# Nanobody design against a Rothia YlxR family protein

The target is a YlxR family protein from Rothia, possibly a single domain of it. Its site combines a strand near the N-terminus with helical segments and neighboring loops.

Target sequence: MRTCVGCRATEPAQVLTRVALQTVEGSTPAAVFDEQRTLGGRGAWIHPGKDCLDKALKKGAFNRAFRTRVTTDQLVIKT

Starting nanobody (VHH): QLQLVETGGGLVKPGGSLRLSCVVSGFTSSSSYMAWVRQAPGKELEWVSSIFTDVGKTYYEDSVKGRFTISTDNAKNTLYLQMSSLKPEDTAVYYCARLDYSDDDDGGYKRHWGQGTQVTVSS

This is the structural model for those sequences.
């Protein structure tokens, strides 16, 4: 069970999308979708779709989840 | 009032098939997340399958993958679960569930449940 960082509902991890950090030396880490769950480190979990992503972005939920400033410009919902 | 009504349950022999339906009626808020959950006698609730229609994604519990298919018909406000290759361990009450996201900026959600439909798989 994992908690969605957007709406705060607790779900089976299978229905949530993992978000992980890509670190680049000398740069702010980037939050990216880790749909294959292959990236290491701390993860954040979120429902698929725009509703929870928008809530998370508005509240700074990824900065809080990763305990550091992160960029979120790569967190894009494809149609 | 939002209402979820499940139908389509019954008695079937192992290897058989059933299609469950869940009709959504009443006032609805924005949400595309729906699920099937089941409870066997004396057991905890078990998540079965979920569908996120706005992104076209479906998810299944491992023991039902390849046997069950979740789908929707938006024109009829209906969620389906097509069950095939049924086994005695699939015997349970099956509930339709919906999660509505709160409109508030603070986040939040509300879960809605149907009354359930009995599925019995027995020789």
């Amino acid at each position: 069970m994992r908690t969605c960082v957007g709406c705060r509902a607790t779900e089976p991890a299978q229905v949530l999308t993992r978000v992980a950090l890509q670190t680049v030396e000398g740069s702010t880490p980037a939050a990216v979708f880790d749909e294959q769950r292959t990236l290491g480190g701390r993860g954040a979990w979120i429902h698929p779709g725009k509703d929870c992503l928008d809530k998370a972005l508005k509240k700074g939920a990824f900065n809080r989840a990763f305990r550091t400033r992160v960029t979120t410009d790569q967190l894009v919902i494809k149609t | 009032q939002l209402q979820l009504v499940e139908t389509g349950g019954g008695l079937v022999k192992p290897g058989g098939s059933l299609r469950l339906s869940c009709v959504v009626s009443g006032f609805t808020s924005s949400s595309s997340y729906m699920a099937w959950v089941r409870q066997a006698p004396g057991k905890e609730l078990e998540w079965v399958s979920s569908i996120f229609t706005d992104v076209g994604k479906t998810y299944y519990e491992d023991s039902v993958k390849g046997r069950f298919t979740i789908s929707t018909d938006n024109a009829k406000n209906t969620l389906y679960l097509q069950m095939s290759s049924l086994k005695p361990e699939d015997t349970a009450v099956y509930y339709c569930a919906r999660l509505d996201y709160s409109d508030d900026d603070d986040g939040g959600y509300k879960r809605h449940w149907g009354q359930g439909t009995q599925v019995t798989v027995s020789s």

All structures and outcomes here are computed predictions, and real binding may differ. Residues are numbered sequentially along each chain, not by an antibody scheme.

Initially, the binder's CDR2 and framework W47 lie against a target surface including V15 and P48, while CDR3 reaches target C7 through E11 and the helix around K55. Each variant is compared with the parent sequence, the best design up to that point. Edited residues always belong to the binder.

1. S102D puts an acid in CDR3, where S102 makes a backbone hydrogen bond with target K55. The variant ranks lower and is dropped. The model cannot place it reliably, so contacts offer no explanation.

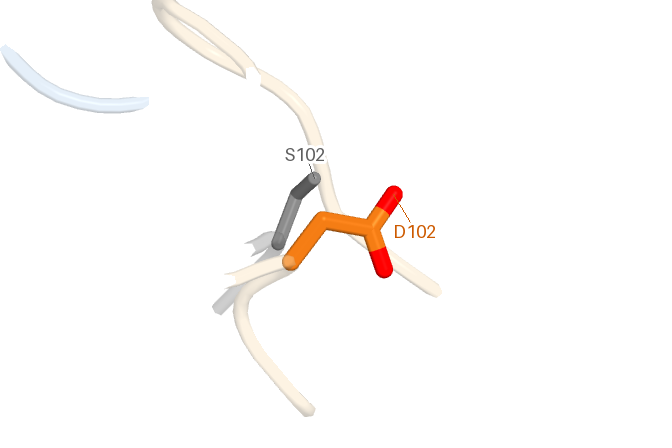
S102D, with no target residue near enough to draw; close-ups show old side chains in gray, new ones in orange and target residues in blue. These views use one predicted model apiece and draw its polar contacts as dashes; a bond that most other predictions lack is treated as absent in the text.

2. F52I and V55F alter CDR2, where F52 rests against target V15, H47 and P48, and V55 grazes P48, G49 and I77. The pair is predicted to diminish binding. Its docking is uncertain, and either the lost ring at 52 or the added bulk at 55 could be responsible.

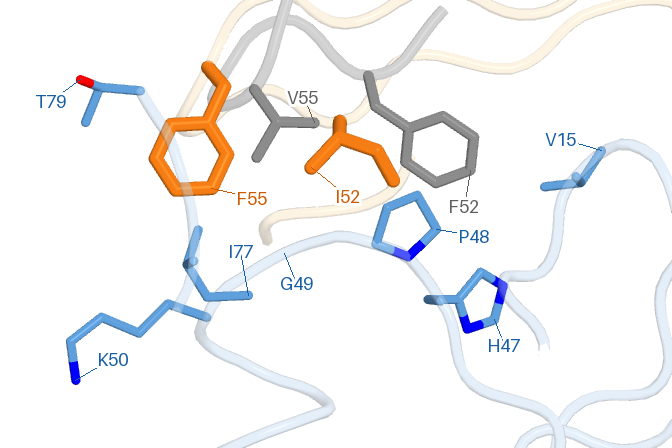
F52I and V55F with target V15, H47, P48, G49 and I77.

3. D105S removes a CDR3 acid that forms a salt bridge with target K58. The ranking hardly moves, and the parent sequence stays. Serine only brushes target K59, and binder D104 loses its backbone hydrogen bond to target K55, so both lost interactions appear dispensable.

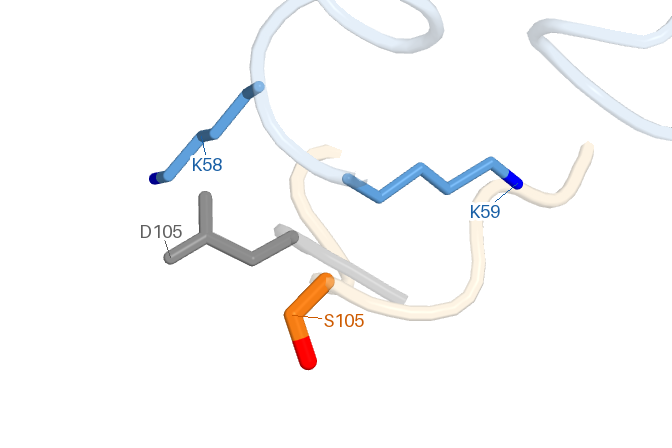
D105S with target K58 and K59.

4. G108I adds a branched side chain to a CDR3 glycine whose backbone hydrogen-bonds to that of target C7. Predicted binding is weaker, with no dependable placement. Isoleucine's branching may suit this stretch of loop poorly.

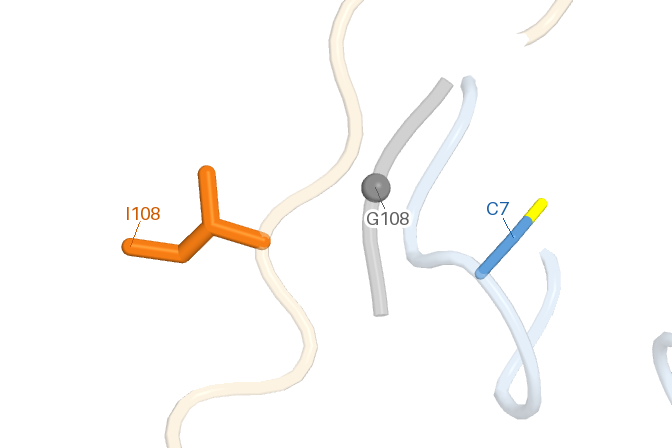
G108I beside target C7.

5. Y109W enlarges the CDR3 ring lying against target R8 and A9. By the model, this variant is less likely to bind. Its position is unresolved, but the indole may fit the strand less well than tyrosine does.

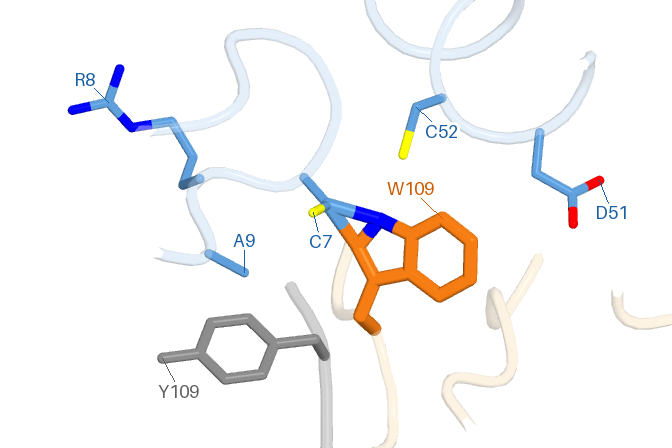
Y109W with target C7, R8, A9, D51 and C52.

6. R111T shortens a CDR3 residue that forms a salt bridge with target E11 and a hydrogen bond to the T10 backbone. It ranks lower. No reliable complex emerges, though threonine plausibly lacks the reach and charge for those bonds.

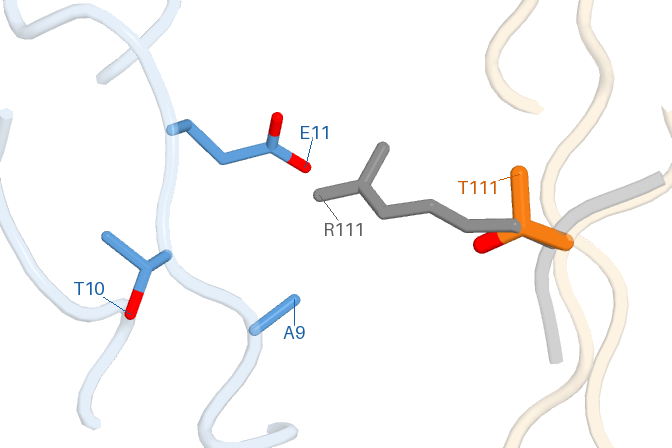
R111T laid onto the earlier design's pose, with target A9, T10 and E11.

7. D106I replaces a CDR3 acid in faint contact with target K59. The edit is predicted to boost binding and enters the parent sequence. Isoleucine makes the same faint contact, so the contacts do not explain the gain. Less charge repulsion within this aspartate-rich loop is one possibility.

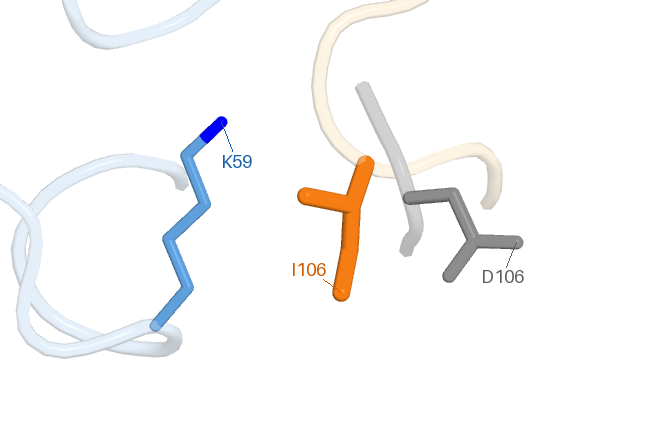
D106I beside target K59.

8. F52N and G108R replace the ring against target V15, H47 and P48 and a glycine that now only skims target C7. The variant ranks far lower and has no settled binding mode. Lost nonpolar packing is a plausible cause, but this comparison cannot separate the edits.

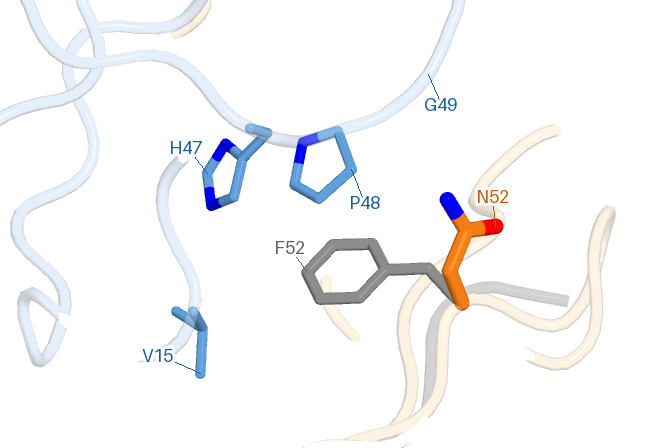
F52N laid onto the earlier design's pose, with target V15, H47, P48 and G49.

9. R111P substitutes proline for the arginine bonded to target T10 and E11. Binding is predicted to be much worse, and the geometry is uncertain. Like threonine, proline cannot supply arginine's interactions, and it may also distort the backbone.

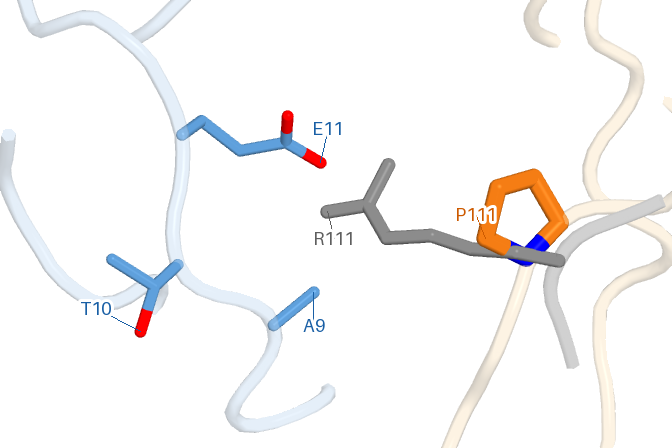
R111P laid onto the earlier design's pose, with target A9, T10 and E11.

10. G107D adds an acid where the CDR3 glycine lightly contacts target G6, C7 and K59. The variant is predicted to bind more weakly, so glycine stays. Without a trustworthy structure, the cause remains open.

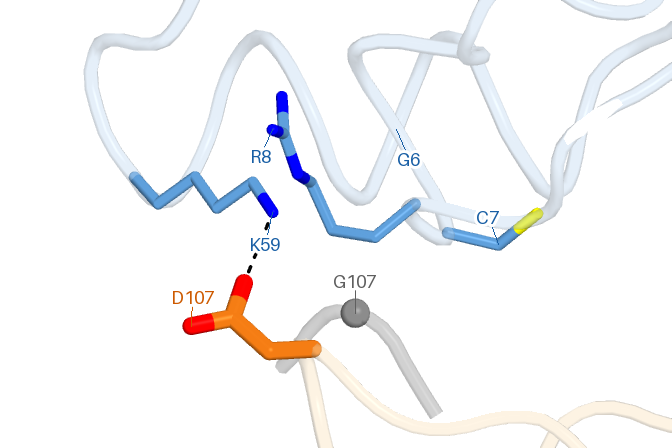
G107D with target G6, C7, R8 and K59.

11. Y109M trades the ring on target R8 and A9 for a flexible chain. It ranks far lower and cannot be placed with confidence. Together with Y109W, this suggests that tyrosine's shape or hydroxyl matters more than hydrophobic bulk.

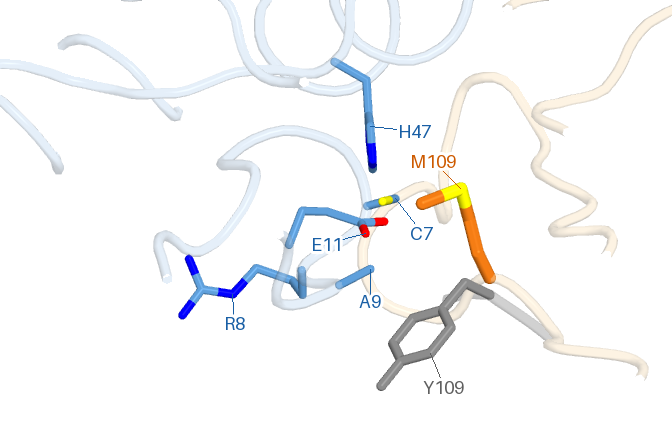
Y109M laid onto the earlier design's pose, with target C7, R8, A9, E11 and H47.

12. V55Y puts a large ring in place of the valine now resting on target P48. The model finds binding much less likely and settles on no clear arrangement. Space here may be limited, which would also fit the variant containing V55F.

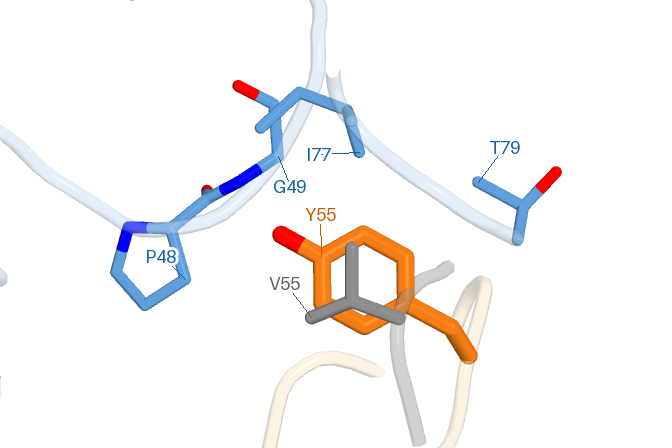
V55Y laid onto the earlier design's pose, with target P48, G49, I77 and T79.

13. Y59R replaces the CDR2 tyrosine covering target Q14, V15 and P48. This variant is predicted to bind more tightly and becomes the parent sequence. Arginine hydrogen-bonds to target T17 and the backbones of Q14, V15 and L16, and forms a salt bridge with E35. Binder V55 also gains packing against target G49 and I77. A flexible polar side chain may suit this patch better than a ring.

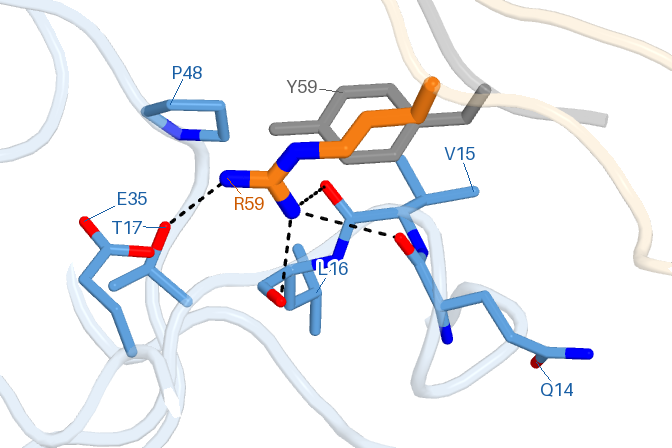
Y59R with target Q14, V15, L16, T17, E35 and P48.

14. R59E reverses the charge of the arginine bonded to target Q14 through T17 and E35. Predicted binding is about the same, and R59 is retained. Glutamate merely grazes target Q14, while binder V55 loses its new packing and binder K57 loses its salt bridge to E35. The contacts do not explain this tolerance, which cautions against crediting arginine's bonds for the previous gain.

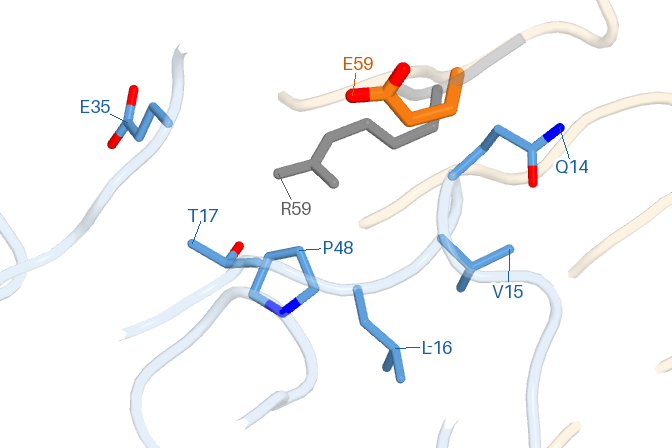
R59E with target Q14, V15, L16, T17, E35 and P48.

15. G108R, now alone, changes a glycine that again shares a backbone hydrogen bond with target C7. It ranks level with the parent sequence and is not adopted. Arginine keeps only marginal contact with C7, and binder D105 loses its salt bridge to target K58. Glycine thus seems nonessential in this background, despite the G108I result.

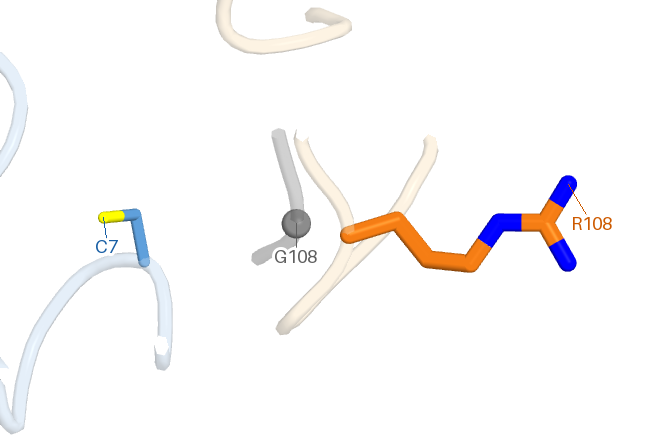
G108R beside target C7.

16. F52N and G108R are paired again on the current parent sequence, where F52 covers target V15, H47 and P48 and G108 bonds to C7. Predicted binding falls sharply, leaving no credible docking. Because G108R alone is neutral here, F52N is the likely cause, presumably through loss of the ring's packing.

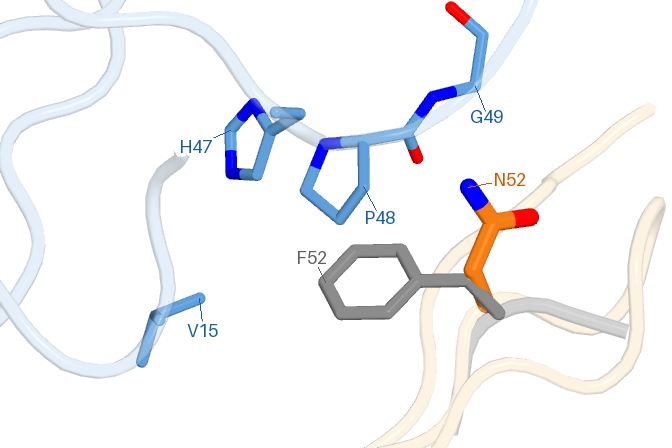
F52N overlaid on the earlier design's pose, with target V15, H47, P48 and G49.

17. L99R and I106D change CDR3, where L99 brushes target A9 and E11 and I106 now makes a backbone hydrogen bond with K59. The variant ranks lower. R99 gains a salt bridge with target E11 and a hydrogen bond to H47, but D106 has no lasting contact. Binder Y101 shifts from target H47 to K55, and binder Y33 and Y109 lose packing on target E11 and R8, respectively. Undoing D106I may contribute, although R99 could also disturb its neighbors.

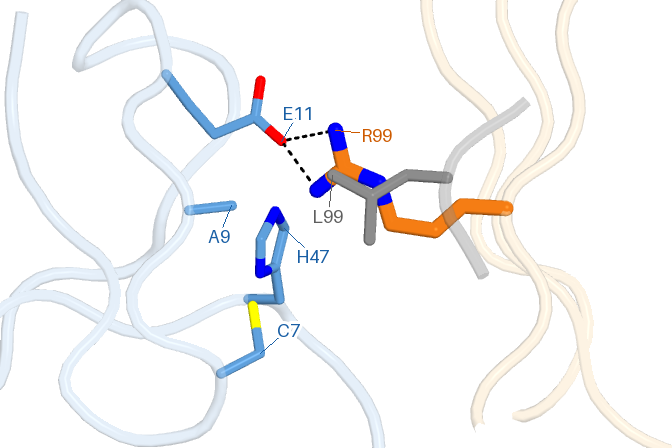
L99R with target C7, A9, E11 and H47.

18. Y101F removes the hydroxyl from a CDR3 ring against target C7, H47, D51 and C52, while G107D replaces a glycine skimming G6, C7, K55 and K59. The pair is predicted to bind far better and is carried forward. F101 lies against target C7, D51, C52 and K55, and D107 meets R8 and forms a salt bridge with K59. Binder Y33 moves its packing from target E11 to G49 and C52, hydrogen-bonding to the C52 backbone. Binder R59 and S102 lose their hydrogen bonds to target Q14 and K55, respectively. Since G107D alone ranks lower in variant 10, its effect may depend on F101 or R59, and neither new edit can take sole credit.

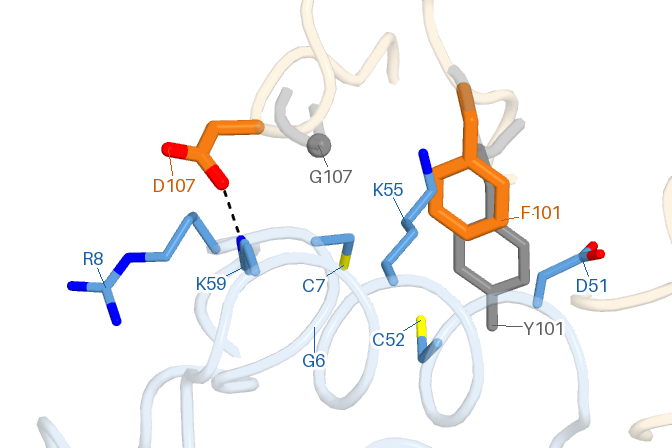
Y101F and G107D with target C7, R8, D51, C52, K55 and K59.

19. F52N removes the ring on target V15, H47 and P48, and R59Y replaces the arginine contacting V15, L16, T17, E35 and P48. The variant ranks far lower, with no reliable placement, and is discarded. Earlier results suggest that both edits could contribute.

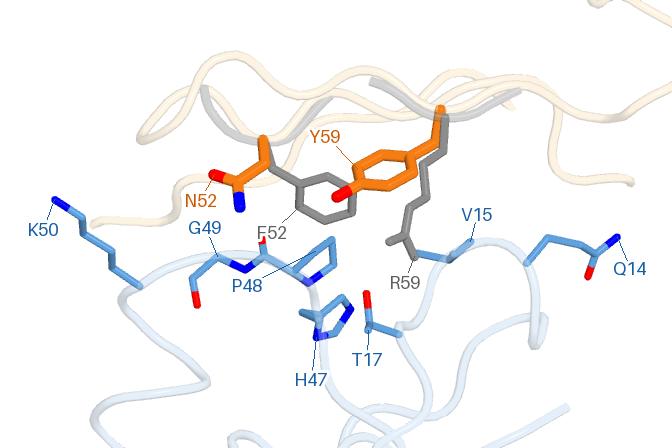
R59Y and F52N laid onto the earlier design's pose, with target Q14, V15, T17, H47 and P48.

The best design overall is variant 18, which carries Y59R, Y101F, D106I and G107D. It ranks far higher than the start, and its interface is predicted with confidence.

Final sequence: QLQLVETGGGLVKPGGSLRLSCVVSGFTSSSSYMAWVRQAPGKELEWVSSIFTDVGKTRYEDSVKGRFTISTDNAKNTLYLQMSSLKPEDTAVYYCARLDFSDDDIDGYKRHWGQGTQVTVSS

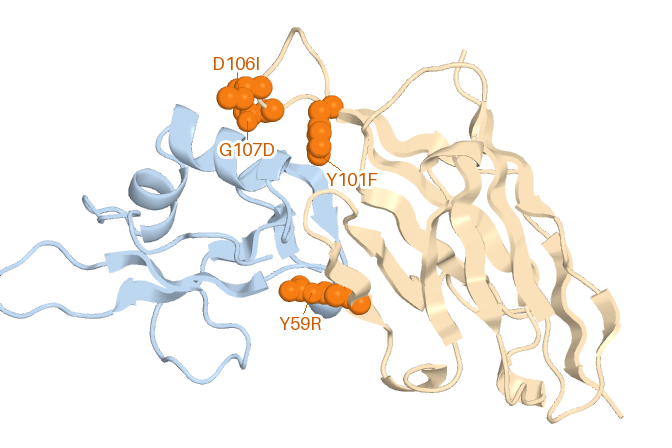
The final complex, with the target pale blue, the binder pale orange and side chains that differ from the start as orange spheres.

The predictions favor a binder with aromatic side chains spread across the site: W47 on target P12, Q14 and V15; F52 on V15, H47 and P48; Y33 on H47, G49 and C52; F101 between C7 and the helix around C52; and Y109 on A9. Binder V55 appears best kept compact. Isoleucine is preferred to aspartate at binder position 106, where it finally lies along target K55, K58 and K59.

Around these, the favored design pairs opposite charges: binder R111 with target E11, binder K57 and R59 with target E35, and binder D107 with target K59. R111 appears important, whereas position 59 also accepts glutamate and the D105 salt bridge is expendable. D107 is supported only alongside F101 and R59. The predictions argue against removing the F52 ring, replacing Y109 or R111, or introducing a large ring at 55, aspartate at 102 or isoleucine at 108.